# Minibinder substitutions against an OsmC family protein

A largely helical surface that mixes lysines and arginines with exposed nonpolar side chains poses two problems at once: a binder has to cover the greasy parts without stranding the charges beside them. The target here, an OsmC family protein from Betaproteobacteria, presented such a site to a 94-residue minibinder. All structures and binding effects below were computed, and none was measured.

Target sequence: MAHAVAHIGEADYQVDIRAGRHRFAADEPPALGGKDAAPAPFQLLLSALAACTAITLRMYAQRKGWGLKGLDVDLRFVKDGDQSRIDRTLVLQGELTPEQRARLGEVAEKTPVTLALKGGVAIATTLR

Starting binder: FDAEREHAEELQEAIEESEDEDELREAARDIFFLYLLWKGQTTIETEEELERYRRRRRRSDELVDEMLERHYEEMRRNAGGFDYEEFIRAFMRR

A model of the two together, with the target as the first chain:
């Protein structure tokens, strides 16, 4: 189900990506020798987390019959001493009680991409 | 990462923290909703698996209720010894 294929040629450093039937690109900023023609890898990582957060909370609210009308997800990858973290800020719009807002914050901690990032995923590499 | 183990741990916490079957039922329905989102995004490879997934999504709360009614007393008597991972896997086989 989840599948992505990437190709990079000799140009520094645009990558052409296919995720299912969808196409997009990645690059690097000039500080890393790229052209900033497309998002950098960590911007794509945060974007996947943002999309998963938004979609999961909207699906959850729909299932519960709650009045979530919109949601903004702001993500920042930050260094905290010797560790890294992701700061996630949610702005929930709609007719929601304080308890419903708190529950949506709890659900954000349990979205599929959130769990994968927090738990880590084994990576196996094969050369061909 | 082991999604079955992760959600099984949440279910064990829910039975240990809930005061009655209704509280557990509400928590379990949420746990299975989130577990099913993981399954749908990561593990489906065939059309047969997709169709089974869609049926589970449609009837998730009903199936959770049925399985809890069948197993609630066992969970309450022995929350630490109950096989929550098998409970989650059995849900996918129904």
């Amino acid at each position: 189900m989840a599948h992505a294929v990437a190709h990079i040629g000799e140009a520094d450093y645009q990558v052409d990506i296919r995720a299912g039937r969808h196409r997009f690109a990645a690059d690097e900023p000039p500080a890393l020798g790229g052209k900033d023609a497309a998002p950098a890898p960590f911007q794509l990582l945060l974007s996947a987390l943002a999309a998963c957060t938004a979609i999961t909370l909207r699906m959850y609210a729909q299932r519960k019959g709650w009045g979530l009308k919109g949601l903004d997800v702001d993500l920042r990858f930050v260094k905290d001493g010797d560790q890294s973290r992701i700061d996630r800020t949610l702005v929930l719009q709609g007719e929601l009680t304080p308890e419903q807002r708190a529950r949506l914050g709890e659900v954000a901690e349990k979205t599929p991409v959130t769990l994968a990032l927090k738990g880590g995923v084994a990576i196996a590499t094969t050369l061909r | 990462f082991d999604a079955e183990r992760e959600h099984a741990e949440e279910l064990q916490e829910a039975i240990e923290e809930s005061e009655d079957e209704d509280e557990l039922r509400e928590a379990a329905r949420d746990i299975f909703f989130l577990y099913l989102l993981w399954k749908g995004q990561t593990t489906i490879e065939t059309e047969e698996e997709l169709e089974r997934y869609r049926r589970r999504r449609r009837r998730s709360d009903e199936l959770v209720d049925e399985m809890l009614e069948r197993h609630y007393e066992e969970m309450r008597r022995n929350a630490g010894g109950f096989d929550y991972e098998e409970f989650i896997r059995a849900f996918m086989r129904r």

Each mutant was made from the best design so far, called the parent, and compared with it. Substitutions always refer to the binder.

## D30K/F33H/L37F

All three positions lay in binder helix 2. Asp30 hydrogen-bonded to target Tyr60 and formed salt bridges with target Arg63, Lys64 and Arg103. Phe33 packed against target Met59, Tyr60 and Arg63, and Leu37 against target Thr56. The mutant ranked far lower and had no reliable pose. Placing lysine among positive charges was a plausible cause, though it was not tested alone.

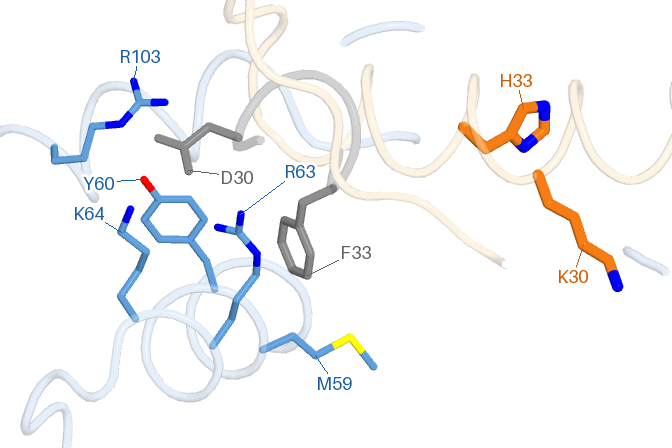
D30K and F33H overlaid on the parent's pose near target Tyr60, Arg63, Lys64 and Arg103, with old side chains gray, new ones orange and target residues blue. The close-ups each come from a single predicted structure, whose polar contacts are dashed; some don't hold up in repeat predictions, and the text doesn't count them.

## E9R/R29K/L37M/T43E

Binder Glu9 and Thr43 had no lasting target contact, Arg29 made a hydrogen bond involving the backbone with target Arg63, and Leu37 rested on target Thr56. The combination was predicted to strengthen binding and became the parent. Met37 reached target Met59 and Pro112 as well as Thr56, while Lys29 only grazed target Arg63 and the other two made no steady contact. Flexible methionine may have filled the space better, but the credit could not be divided.

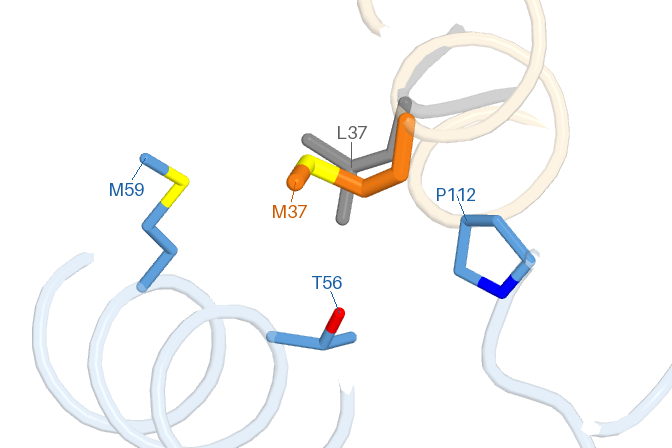
L37M with target Thr56, Met59 and Pro112.

## F1Y/E10L/E26L/E45Q

The binder's N-terminal Phe1 lay against target Leu115 and shared a backbone hydrogen bond with target Gly120. Glu26 in helix 2 paired with target Lys64, while Glu10 and Glu45 only brushed target Lys110 and Met1, respectively. Predicted affinity was much lower, and no dependable pose emerged. Removing three acids opposite a basic surface may have contributed.

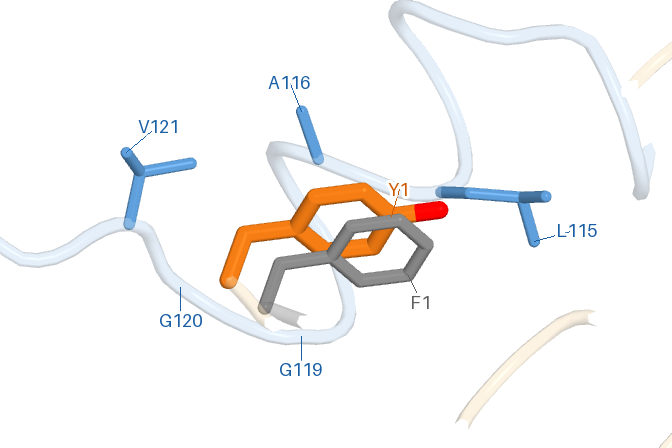
F1Y superimposed on the parent's pose beside target Leu115, Gly119 and Gly120.

## H7F

His7, in binder helix 1, made marginal contact with target Leu115. The substitution was expected to hurt. Phe7 did pack against that leucine, so the contacts did not explain the loss.

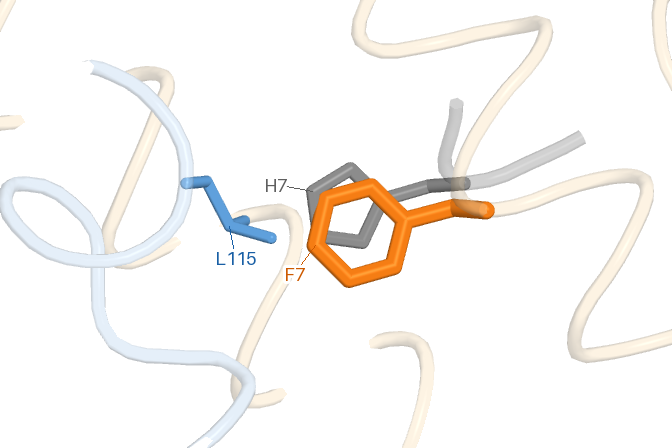
H7F next to target Leu115.

## F1R/F33V/L34F/D61V

Binder Phe1 covered target Leu115, and Phe33 covered target Met59, Tyr60 and Arg63. Leu34 leaned on target Lys110, and Asp61 in helix 3 formed a salt bridge with target Arg63. Together the substitutions were predicted to be very harmful, leaving the placement uncertain. Two aromatic rings and a charge partner went at once, and any of those losses could have mattered.

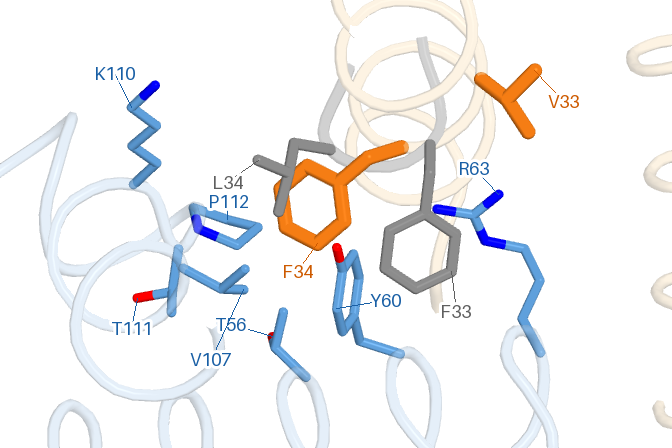
L34F and F33V on the parent's pose, with target Tyr60, Arg63, Lys110 and Pro112.

## F1M/E10Y/D30P

In the parent, Phe1 sat on target Leu115, Glu10 skimmed target Lys110, and Asp30 engaged target Tyr60 and the nearby basic cluster. This mutant was predicted to weaken binding greatly and could not be placed with confidence. Proline removed the charge and probably disturbed helix 2, although its effect was not isolated.

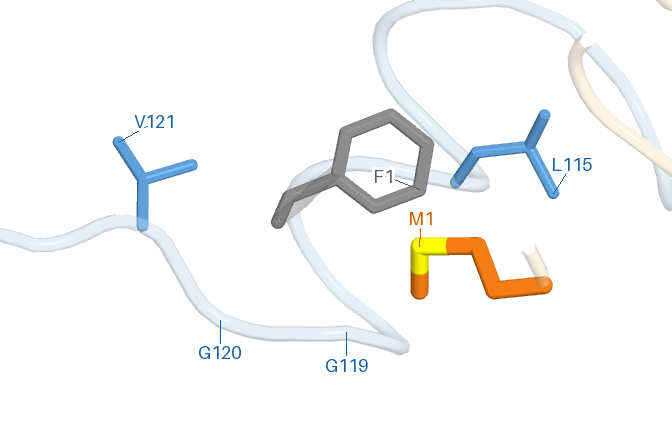
F1M overlaid on the parent's pose near target Leu115, Gly119 and Gly120.

## F1W/E10W/G40Y

Binder Phe1 contacted target Leu115 and Gly120, whereas Glu10 and Gly40 were barely within reach of target Lys110 and Met1, respectively. The mutant ranked lower. Trp1 packed on target Leu115 and Gly119 but lacked the backbone hydrogen bond, Trp10 lay against target Lys110, and Tyr40 found no steady partner. The added packing apparently did not offset what was lost.

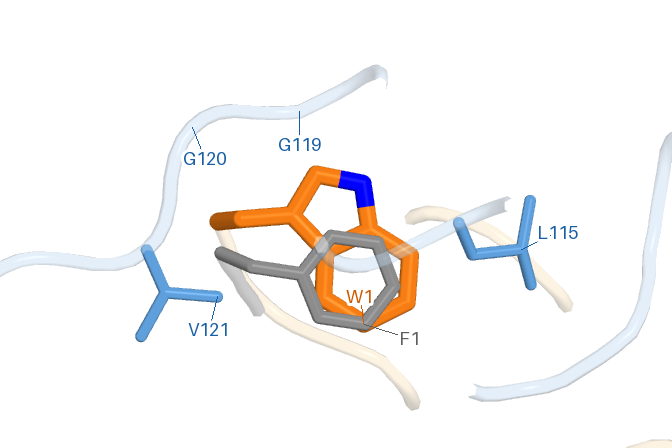
F1W with target Leu115, Gly119 and Gly120.

## Q41Y

Gln41, late in binder helix 2, rested on target Pro112. Tyrosine here was predicted to be harmful. It kept that packing and added a backbone hydrogen bond to target Ala2, while binder Phe1 gained contact with target Gly119. These contacts offered no clear reason for the decline.

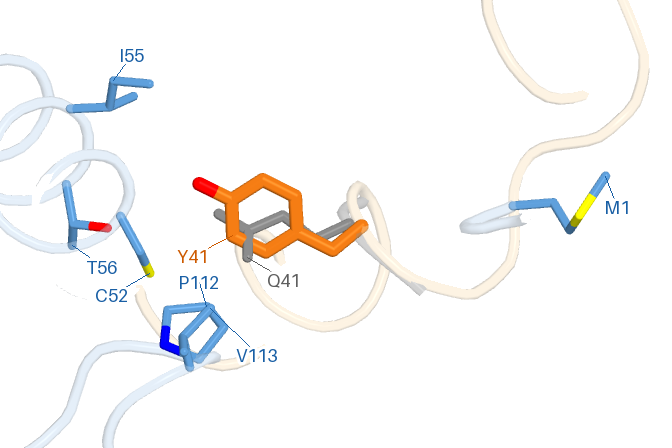
Q41Y among target Met1, Cys52, Thr56 and Pro112.

## E26P/F33Y/I44V/E45Q

Binder Glu26 paired with target Lys64, and Phe33 lay across target Met59, Tyr60 and Arg63. In the loop after helix 2, Ile44 shared a backbone hydrogen bond with target Met1, which Glu45 grazed. The set was expected to hurt badly and gave no trustworthy pose. A helical proline replacing a salt bridge was one suspect among several.

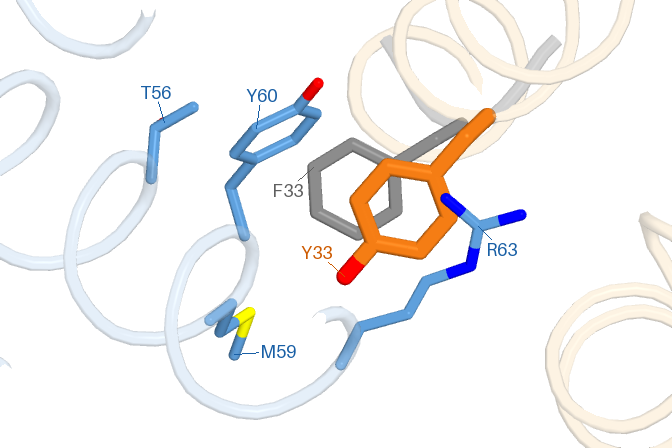
F33Y beside target Thr56, Met59, Tyr60 and Arg63.

## F1L/L34A/M37Q/W38M

All four binder residues made packing contacts: Phe1 with target Leu115, Leu34 with target Lys110, Met37 with target Thr56, Met59 and Pro112, and Trp38 with target Pro112 and Ala116. Predicted affinity fell sharply, and the pose became unreliable. Smaller or more polar side chains probably left too little nonpolar surface to bury.

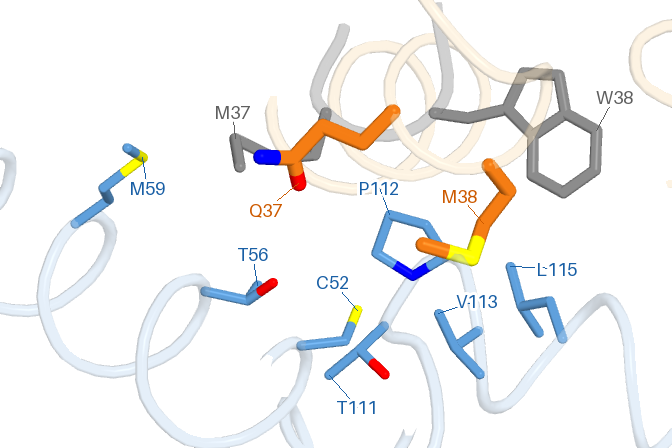
M37Q and W38M superimposed on the parent's pose near target Thr56, Met59 and Pro112.

## W38F

Trp38, in binder helix 2, spanned target Pro112 and Ala116. This single substitution ranked far lower, with no convincing placement. Aromatic character alone was evidently not enough, and the larger indole ring may have been needed to cover both residues.

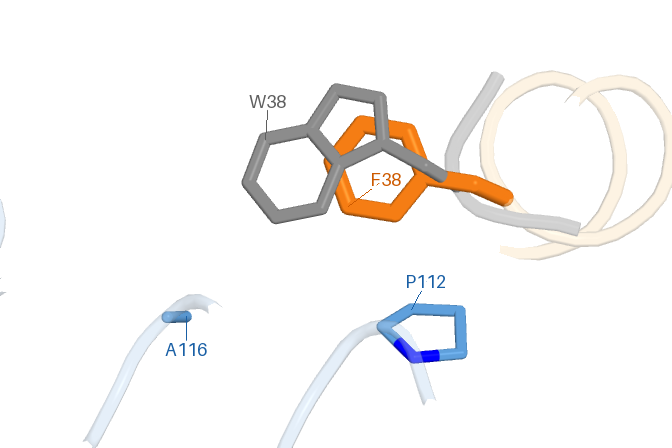
W38F with target Pro112 and Ala116.

## G40Y

Binder Gly40 hardly touched target Met1. On its own, tyrosine was predicted to weaken binding. It made no lasting target contact, although binder Phe1 picked up target Gly119. The cause was unclear, but this substitution could account for some of the earlier loss in F1W/E10W/G40Y.

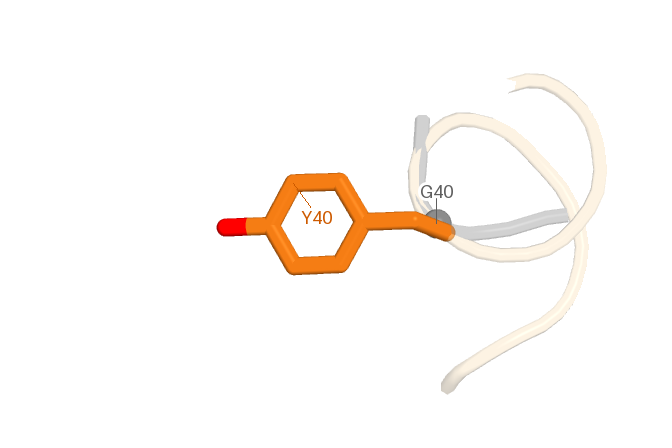
G40Y, with no target residue near enough to draw.

## E10S/F33L/Q41H/E45D

Binder Phe33 packed on target Met59, Tyr60 and Arg63, and Gln41 on target Pro112. Glu10 and Glu45 lightly touched target Lys110 and Met1, respectively. The mutant was predicted to be very harmful and had no well-defined pose. Leucine may have been a poor stand-in for a flat ring, but the other substitutions obscured its role.

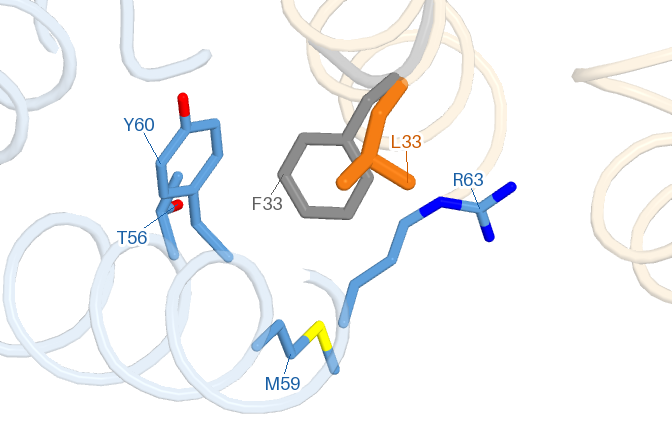
F33L near target Thr56, Met59, Tyr60 and Arg63.

## L34D

Leu34, midway along binder helix 2, packed against target Lys110. With aspartate, predicted affinity was far lower and no reliable pose remained. An acid beside lysine can look attractive, but leucine probably used the lysine's hydrocarbon stem, where burying a short, charged side chain would be costly.

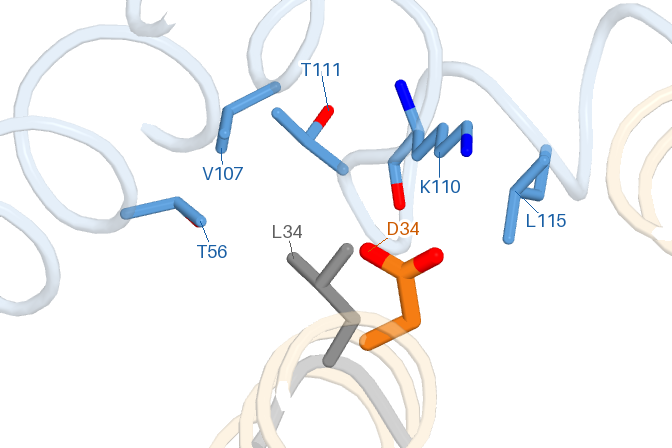
L34D on the parent's pose, with target Val107, Lys110 and Leu115.

## E6Y/D22E/R57F

Binder Glu6 in helix 1 and Asp22 in helix 2 had no steady target contact, and Arg57 in helix 3 grazed target Met59. These substitutions were expected to help and were carried forward. Tyr6 now packed on target Leu115, while Glu22 stayed clear of the target and Phe57 still only brushed target Met59. Better cover for the leucine was a plausible reason, though E6Y was not tested separately and H7F had reached the same residue without benefit.

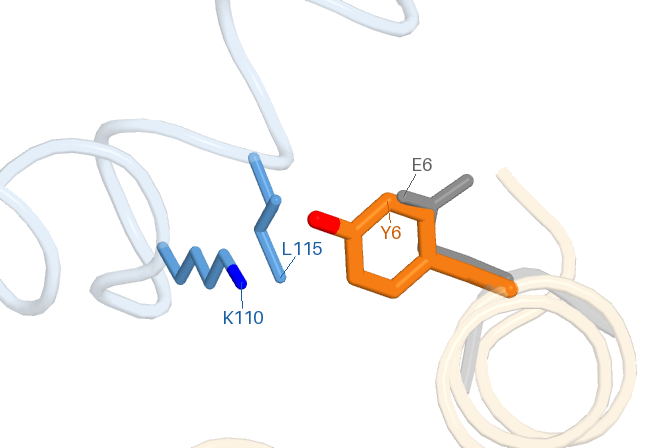
E6Y beside target Lys110 and Leu115.

## F33Y/Q41E/E45R/F57W

In the new parent, Phe33 packed on target Met59, Tyr60 and Arg63, Gln41 on target Pro112, and Glu45 on target Met1. Phe57 skimmed target Met59. The mutant ranked lower. Tyr33 kept target Tyr60 and Arg63 but lost Met59, and Arg45 largely withdrew from target Met1. Glu41 and Trp57 kept their predecessors' contacts. The thinner packing may have explained the drop.

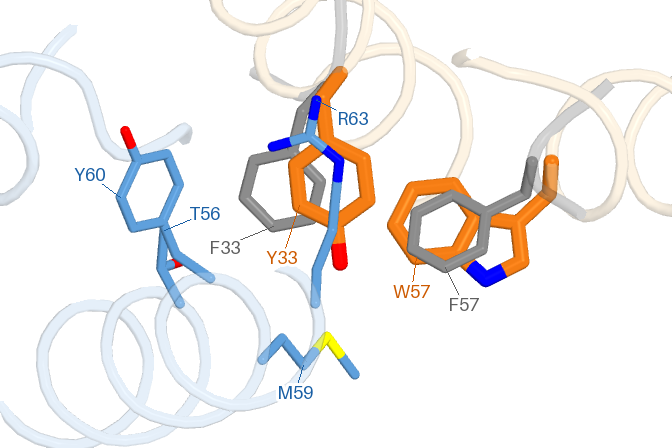
F33Y and F57W with target Thr56, Met59, Tyr60 and Arg63.

## F82Y

Phe82 lay in a binder loop without lasting target contact. The substitution was predicted to be helpful and was kept. Tyr82 also stayed off the target, but binder Phe33 gained packing against target Thr56. Any benefit was presumably indirect, perhaps through a small adjustment of the binder's fold.

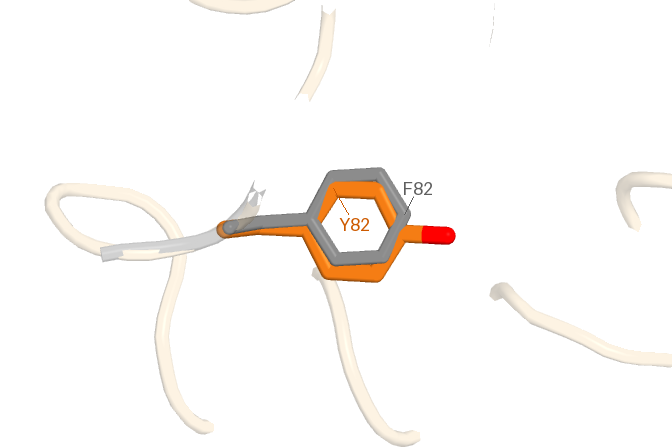
F82Y, with no target residue close enough to appear.

## F33A/L34F/E43R

Binder Phe33 now covered target Thr56, Met59, Tyr60 and Arg63, Leu34 lay on target Lys110, and Glu43 brushed target Met1. The combination was predicted to weaken binding severely, and its pose was uncertain. Alanine probably left a gap where the ring had been, though the other substitutions may also have contributed.

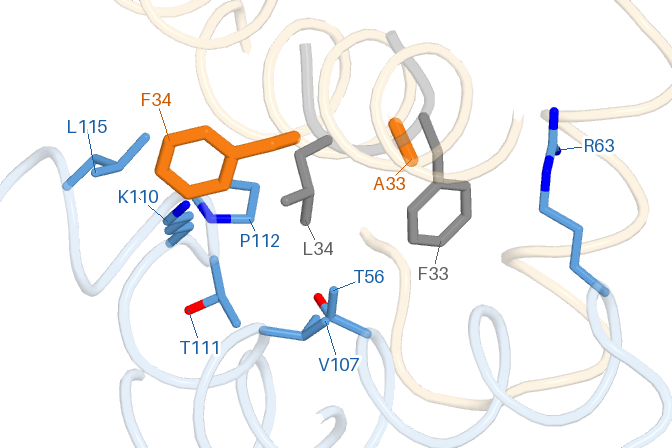
F33A and L34F overlaid on the parent's pose near target Thr56, Arg63, Lys110 and Pro112.

## D61Q

Asp61, in binder helix 3, formed a salt bridge with target Arg63. The neutral amide ranked far lower. Gln61 had no steady target contact, the pose shifted, and binder Phe1 lost its backbone hydrogen bond to target Gly120. The charge pair therefore seemed to help position the whole binder.

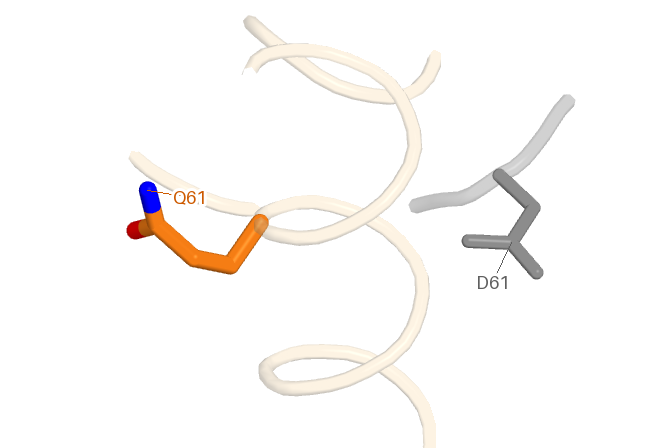
D61Q with the parent laid onto the mutant's pose and no target residue within drawing range.

## The resulting design

The best design combined E9R/R29K/L37M/T43E, E6Y/D22E/R57F and F82Y. It ranked far higher than the starting binder, and its interface was predicted with confidence.

Final binder: FDAERYHARELQEAIEESEDEEELREAAKDIFFLYLMWKGQTEIETEEELERYRRRFRRSDELVDEMLERHYEEMRRNAGGYDYEEFIRAFMRR

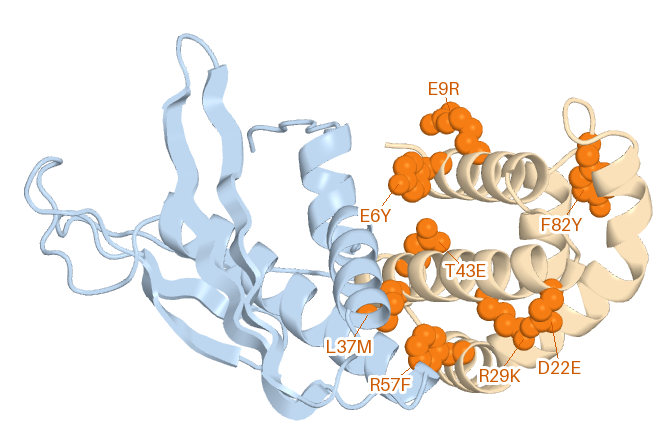
The final complex, with the target pale blue, the binder pale orange and side chains that differ from the start as orange spheres.

## What the predictions favored at this site

The predictions favored a nonpolar face on binder helix 2, made of Phe33, Leu34, Met37 and Trp38. Single substitutions supported a large ring at 38, over target Pro112 and Ala116, and an uncharged, greasy side chain at 34, against target Lys110. Support for Phe33 and Met37, around target Thr56 and Met59, came only from combined substitutions.

Acids bordered that face. Binder Glu10 paired with target Lys110, Glu26 with target Lys64, Asp30 with target Lys64 and Arg103, and Asp61 with target Arg63, which also hydrogen-bonded to binder Ser60. Among the acids, the evidence was most direct for Asp61. At the edges, binder Phe1 and Tyr6 covered target Leu115, and the backbones of Phe1 and Ile44 bonded to target Gly120 and Met1, respectively.

The predictions argued against shrinking Trp38, putting an acid at 34, neutralizing Asp61, or adding the aromatic rings tried at 7, 40 and 41. Helix 2 prolines and every replacement of Phe1, Asp30 or Phe33 also appeared only in lower-ranked mutants, although always alongside other substitutions.